# Fitting a minibinder to an N-acetyltransferase domain

A surface that mixes oily side chains with carboxylates and exposed backbone poses a chemical problem: a binder must cover the nonpolar parts without stranding polar groups away from water. The target here, an N-acetyltransferase domain-containing protein, offered such a surface to an 80-residue helical minibinder. Every structure and effect described was computed, not measured.

Target sequence: MSMMSIRAATPRDREAIRLVEEHAFGQQAEAGLVDALVTGGDAVVELVADEDGQVVGHILFSRLFVQNGGKSFPAVALAPLAVEPSFHGTGIGGALIREAHIRLKDAGETLAMVLGDPAYYGRFGYNHTRAENFESEYQGEALQALAWGEAPEAGKLVYASAFTALAA

Starting binder: SEKRRKEEELERKQKELNDVLQEIARKHPGSPLPENAGFNEFYFYAALAKAKNAGDEELIDRAEAIYEETKRLFEEVRNM

Folding the sequences together gives this model.
């Protein structure tokens, strides 16, 4: 019935991604963050949900580092995740997350962070306990981690600069 | 119409949400927020962490209440 597929984003998808982000959140900040992360070369995995040629969902994992004692360990940060409102309740958000996790594992990534609703992201293995010893200005119960292999349990989280970029 | 009235209410709440997040960012140290951080999940929780780290219960309570109401209005408008 559904002709939905999940695939890597391409340059031709940029306008459609901007639209799905704006529709999902009712504002432009998320699309701006995505543009900045991609332009900055910080995108690690970027997927779209394609329904019969229409982009109806989007997820981005960006480069993040865990720094400890002068050593830097590469990890990823999930932000944002967007699904067209008319497609909510069809499983697209979870499908995007699960496919992204497969691709991240295949690429050798071992640690992912999310800052978001624990009730939602907990379904996919994220939890605060795994993140509680990281140093971050975002520390709190909404800061969650998921690890698929050996990865630090402590250190300072350094997000891509797009998350903190503001006009001077 | 009823939908237009609800859309106007949502826009007001999105502005209220952004205003409280910017208030947190001004009052408590940390990375700045975009001017239109509003209903963004990351920026909301980033701001909330600042207020929680400072123990600012008044701002925590306000921000959480506005965020939950904004989510409720967004879902309501989307389903109309």
């Amino acid at each position: 019935m559904s002709m939905m597929s999940i695939r890597a984003a391409t340059p031709r998808d940029r306008e459609a991604i901007r639209l799905v982000e704006e529709h999902a959140f009712g504002q432009q900040a998320e699309a701006g963050l995505v543009d900045a992360l991609v332009t900055g070369g910080d995108a690690v995995v970027e997927l779209v949900a394609d329904e019969d040629g229409q982009v109806v969902g989007h997820i981005l994992f960006s480069r993040l580092f865990v720094q400890n004692g002068g050593k830097s360990f590469p990890a990823v940060a999930l932000a944002p995740l967007a699904v067209e409102p008319s497609f909510h309740g069809t499983g697209i958000g979870g499908a995007l997350i699960r496919e992204a996790h497969i691709r991240l594992k295949d690429a050798g990534e071992t640690l992912a962070m999310v800052l978001g609703d624990p009730a939602y992201y907990g379904r996919f293995g994220y939890n605060h306990t795994r993140a509680e010893n990281f140093e971050s200005e975002y520390q709190g119960e909404a800061l969650q981690a998921l690890a698929w292999g050996e990865a630090p349990e402590a250190g300072k989280l350094v997000y891509a600069s797009a998350f903190t970029a503001l006009a001077a | 119409s009823e939908k237009r009235r609800k859309e106007e209410e949502l826009e007001r709440k999105q502005k209220e949400l952004n205003d409280v997040l910017q208030e947190i960012a001004r009052k408590h140290p940390g990375s700045p927020l975009p001017e239109n951080a509003g209903f963004n999940e990351f920026y909301f929780y980033a701001a909330l962490a600042k207020a929680k780290n400072a123990g600012d219960e008044e701002l925590i309570d306000r921000a959480e209440a506005i965020y939950e109401e904004t989510k409720r209005l967004f879902e309501e408008v989307r389903n109309m």

Each step mutated the best design so far, called the parent sequence, and was compared with it.

## Step 1: L33→D/K71→R

Binder loop residue L33 grazed target L166, and K71 in helix 3 grazed target D117. With L33→D/K71→R in place, the target was predicted to be engaged less well, so the parent sequence stayed. D33 made a backbone hydrogen bond with target L166, and R71 brushed target F25. However, the binder shifted and its S31 lost hydrogen bonds to target E137, which may have outweighed a new salt bridge there from binder K50.

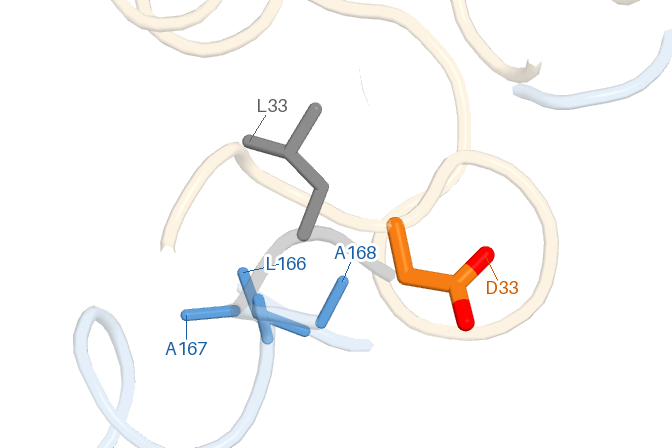
L33→D beside target L166, A167 and A168, with the old side chain gray, the new one orange and target residues blue. Dashes in these pictures mark polar contacts in a single prediction; the description keeps to bonds found in a majority of the models.

## Step 2: Q14→N/N40→K

Binder Q14 in helix 1 lay lightly against target F25 and G26, while loop residue N40 hydrogen-bonded to target E30. The pair proved neutral for predicted binding and was not kept. N14 only grazed target G26, and K40 brushed target F25 without pairing with E30, suggesting that the asparagine's bonds were dispensable.

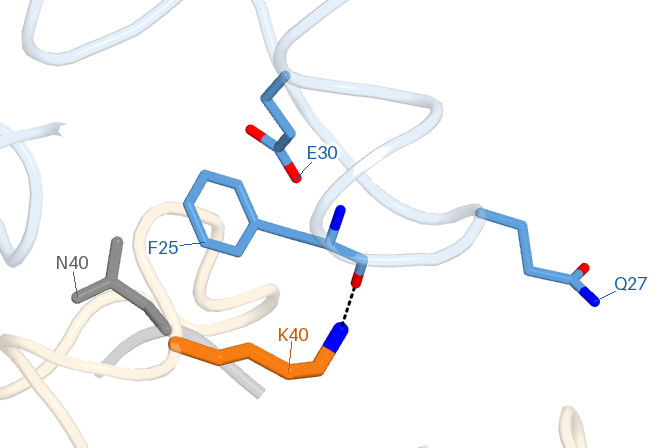
N40→K with target F25, Q27 and E30.

## Step 3: Y43→W/R78→W

Binder Y43 in helix 2 skimmed target L33, A162 and F163, and R78 in helix 3 rested on target P85. Following Y43→W/R78→W, modelled binding was enhanced, and this became the parent sequence. W43 packed against target F163, while W78 covered target P85 and S86 and hydrogen-bonded to the P85 backbone. Broad indole rings probably buried more surface, though either mutation could have supplied the gain.

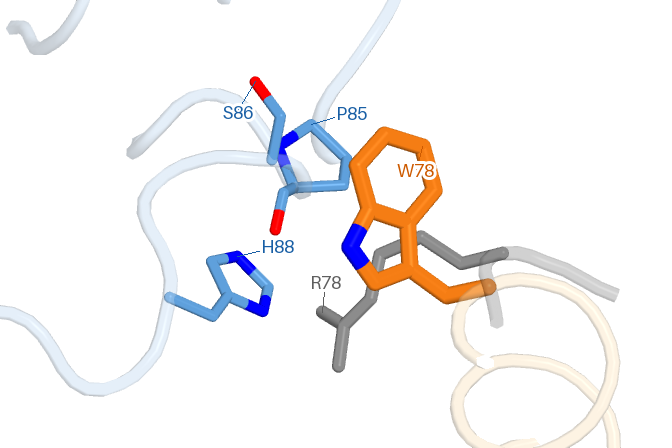
R78→W with target P85, S86 and H88.

## Step 4: Q14→M/F39→L

Binder Q14 grazed target F25 and G26, and the backbone of loop residue F39 bonded to target Q27. Introducing Q14→M/F39→L improved predicted binding, and both were carried forward. M14 and L39 each made only light contact around target F25 and Q27, and the backbone bond disappeared, so the contacts did not explain the gain.

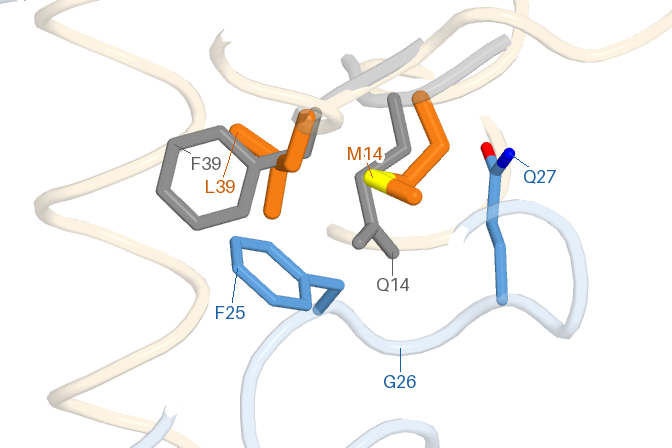
F39→L and Q14→M with target F25, G26 and Q27.

## Step 5: S31→V/F42→Y

Binder loop residue S31 hydrogen-bonded to target E137, and F42 in helix 2 nestled among target L115, Y138, Y159 and F163. The resulting design was predicted to bind far more loosely and was discarded. V31 lay against target Y138 without the serine's bonds, and Y42 retained only target L115. Removing a useful hydroxyl and adding one in a largely nonpolar pocket could both have been costly.

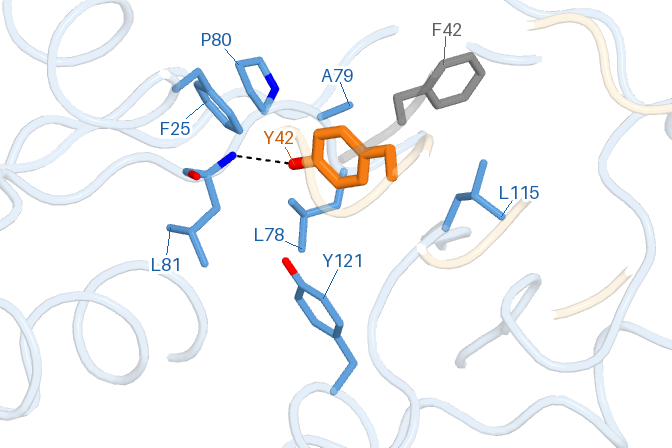
F42→Y amid target F25, A79, L115, Y121 and neighbors.

## Step 6: F42→R/Y45→H

Binder F42 occupied that same pocket, and Y45, a helical turn away, spanned target L115, G116, D117 and A142. F42→R/Y45→H rendered the binder less sticky in the model, leaving the parent sequence unchanged. The binder shifted, R42 held only target L115, and H45 only target G116 and D117. The more polar replacements probably covered this hydrophobic patch poorly.

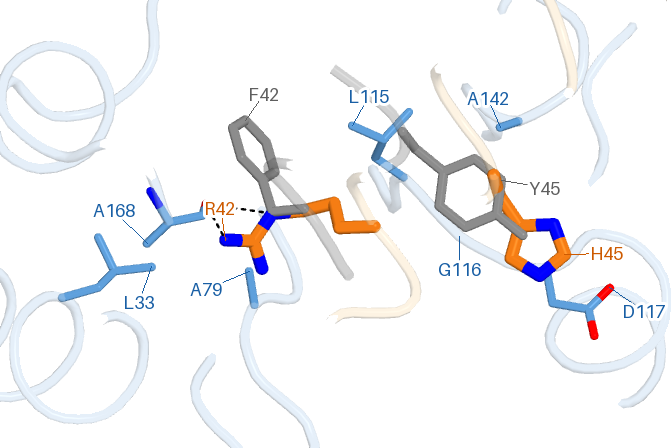
F42→R and Y45→H near target A79, L115, G116, D117 and A142.

## Step 7: S31→D/A49→R

Binder S31 bonded to target E137, and A49 in helix 2 sat against target Y138. With these mutations, computed engagement was worse, and neither was retained. D31 placed a negative charge beside target E137, plausibly exchanging hydrogen bonds for repulsion. R49 left target Y138 for Q139 and G140, perhaps adding to the loss.

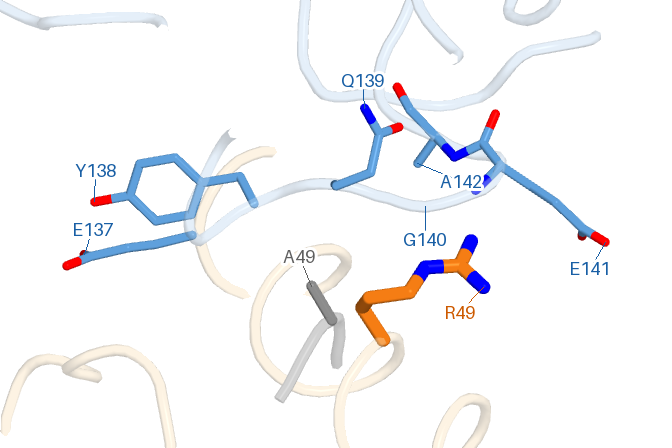
A49→R beside the target stretch from E137 to A142.

## Step 8: L33→V/N40→G

Binder L33 now brushed target A167, while N40 still hydrogen-bonded to target E30. The pair was an improvement for predicted binding and entered the parent sequence. V33 made no lasting contact, and G40 only skimmed target F25 and E30. Elsewhere, binder P34 and N36 met target A29, and binder N18 bonded to target Q27. The benefit therefore seemed indirect, perhaps because glycine's flexibility or the shorter valine let the loop settle differently.

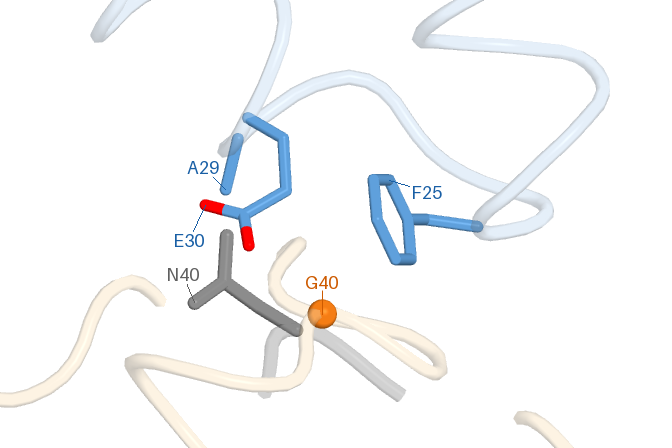
N40→G with target F25, A29 and E30.

## Step 9: Y45→E/K50→V

Binder Y45 covered target L115, G116, D117 and A142, and K50 in helix 2 formed a salt bridge with target E137. Following these mutations, predicted binding was reduced, and the parent sequence stood. E45 kept its neighbors except the acidic target D117. V50 could not form the bridge, and binder S31 also released target E137. Losing these partners for E137, or bringing a carboxylate near D117, could have caused the decline.

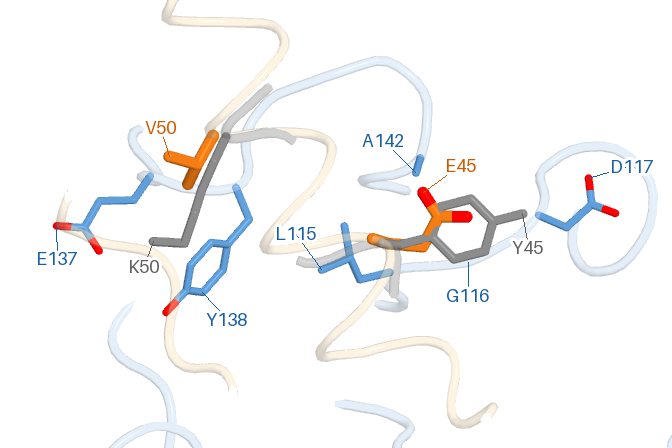
Y45→E and K50→V with target L115, G116, D117, E137, Y138 and A142.

## Step 10: Y45→L/E75→Y

Binder Y45 lay on the same patch, and E75 in helix 3 hydrogen-bonded to target H88. Introducing Y45→L/E75→Y brought no real shift in modelled binding, and the pair was set aside. L45 contacted target L115, G116 and A142, while Y75 leaned on target P85 and H88. Leucine matched the contacts of glutamate in the previous step, hinting that nonpolar character mattered more than a ring, although the different partner mutations clouded the comparison.

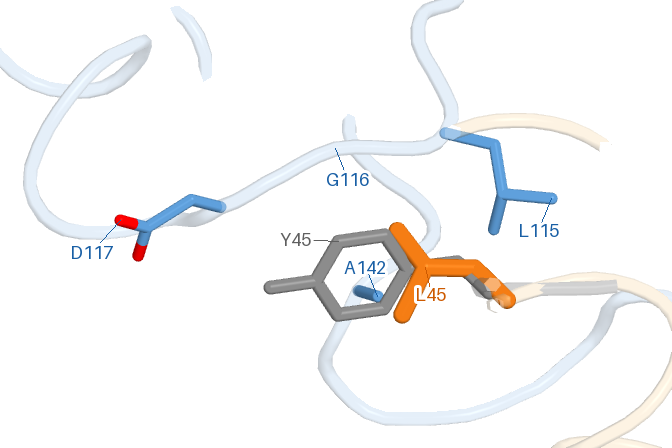
Y45→L with target L115, G116, D117 and A142.

## Step 11: M14→Q/F74→L

Binder M14 now rested on target Q27, and F74 in helix 3 on target A24, G26 and P85. The variant was predicted to bind about as tightly as the parent sequence, which was retained. Q14 hydrogen-bonded to the backbone of target G26, while L74 made only glancing contacts. The new bond may have offset lost packing, or neither position mattered much.

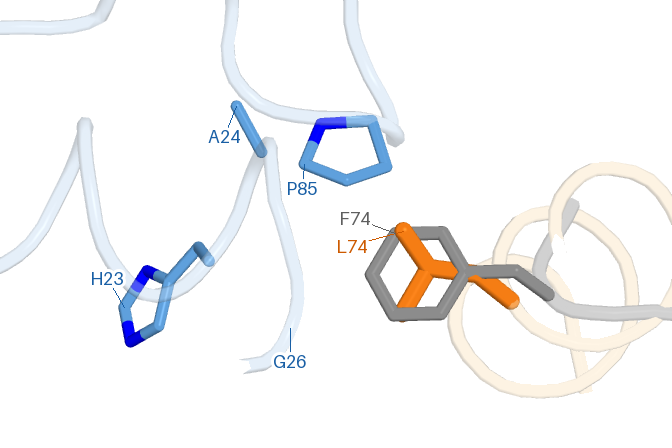
F74→L with target H23, A24, G26 and P85.

## Step 12: P32→N/A49→L

Binder loop residue P32 had no persistent target contact, and A49 touched target Y138. P32→N/A49→L lowered the expected affinity and was dropped. N32 hydrogen-bonded to target Y138 and met T164, and L49 stayed on Y138, but binder S31 lost its bonds to target E137. Proline may have held the loop in shape, or leucine may have crowded it.

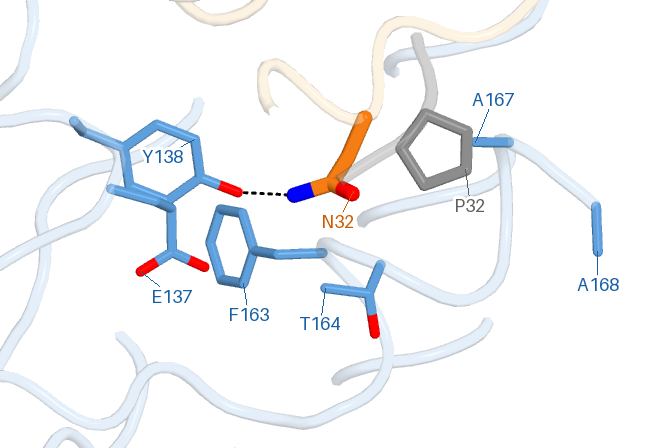
P32→N near target E137, Y138, F163 and T164.

## Step 13: L39→M/A49→W

Binder L39 now packed against target F25 and shared a backbone hydrogen bond with it, while A49 met target Y138. With L39→M/A49→W, predicted engagement weakened, so the parent sequence remained. M39 kept the bond but lost the packing, and W49 lay on target G140 and E141 instead of Y138. All the larger residues tried at binder position 49 accompanied declines, suggesting a preference for smallness, though none was tested alone.

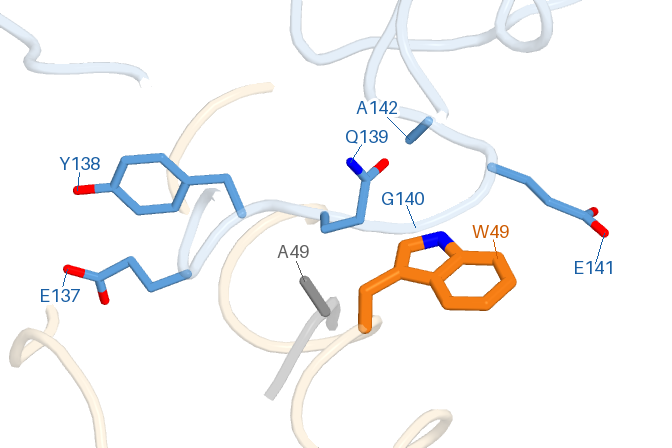
A49→W beside target residues E137 through A142.

## Step 14: N36→Q/W43→R

Binder loop residue N36 held target A29 through packing and a backbone hydrogen bond. Binder W43 bonded to target E30 and packed against target L33 and F163. The pair was a large setback for predicted binding and was rejected. Q36 and R43 made only fleeting contacts, and binder M14 and N18 released target Q27. Arginine apparently could not replace an indole that combined hydrogen bonding with nonpolar cover, although loop disruption may have contributed.

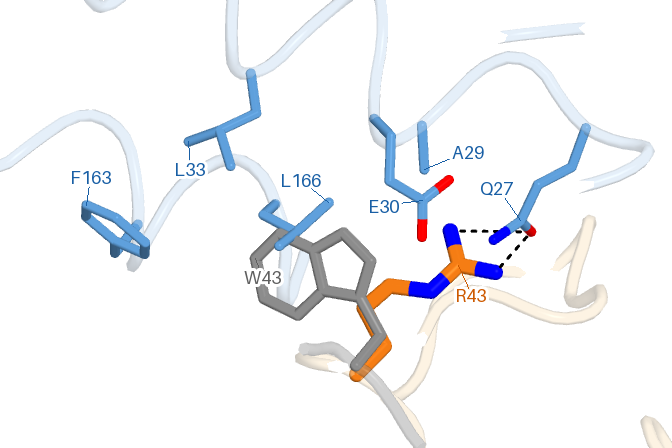
W43→R with target Q27, A29, E30, L33, F163 and L166.

## Step 15: A37→I/L39→Y

Binder loop residue A37 skimmed target F25, Q27 and A29, and L39 held target F25. Following A37→I/L39→Y, computed binding fell sharply, and neither was adopted. I37 met target A29 and Y39 still touched target F25, but backbone bonds to target F25 and E30 vanished, as did binder N18's bond to target Q27. The added bulk probably displaced the loop.

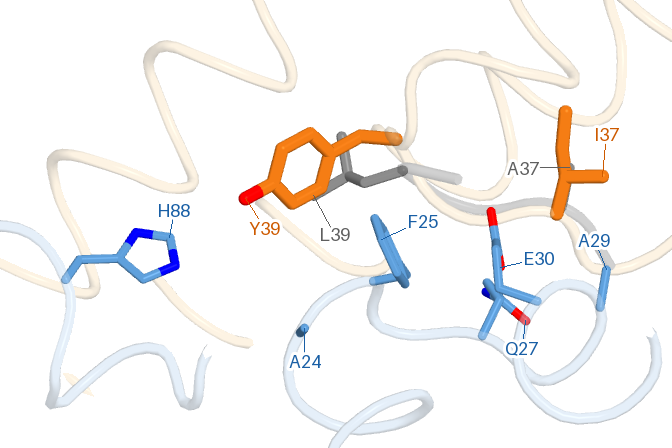
L39→Y and A37→I near target F25, Q27, A29 and E30.

## The final design

The best design emerged from step 8 and carried Q14→M/L33→V/F39→L/N40→G/Y43→W/R78→W. It was predicted to bind far better than the starting binder, with a confidently modelled interface.

Final binder: SEKRRKEEELERKMKELNDVLQEIARKHPGSPVPENAGLGEFWFYAALAKAKNAGDEELIDRAEAIYEETKRLFEEVWNM

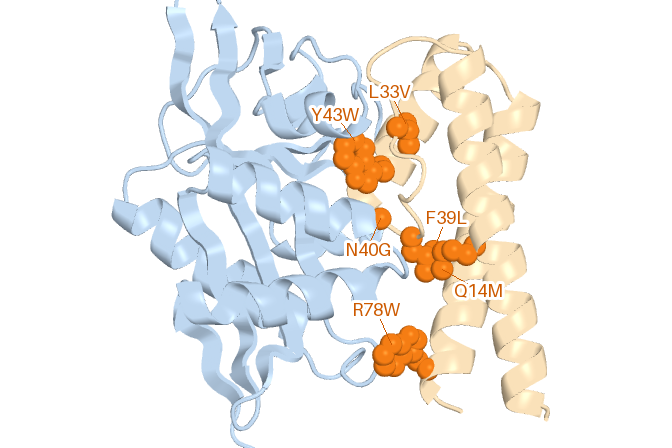
The final complex, with the target pale blue, the binder pale orange and side chains differing from the start as orange spheres.

## What the target wanted

Because mutations came in pairs, individual preferences remained inferences. The predictions favored a hydrophobic face on binder helix 2: F42 among target L115, Y138 and F163, W43 against target L33 and F163, tyrosine or leucine at 45 over target L115, and a small A49 against target Y138. In helix 3, W78 suited target P85, while positions 74 and 75 seemed more tolerant.

Among polar contacts, the predictions favored binder S31 and K50 as partners for target E137. Binder E41 bonded to target Y121 and the D117 backbone but was never mutated. The binder loop fared best with P32, V33, N36, A37, L39 and G40, lying close along target F25 and A29.

The models disfavored an acid beside target E137, charged or more polar replacements at binder 42, 43 and 45, and extra bulk at binder 37, 39 and 49.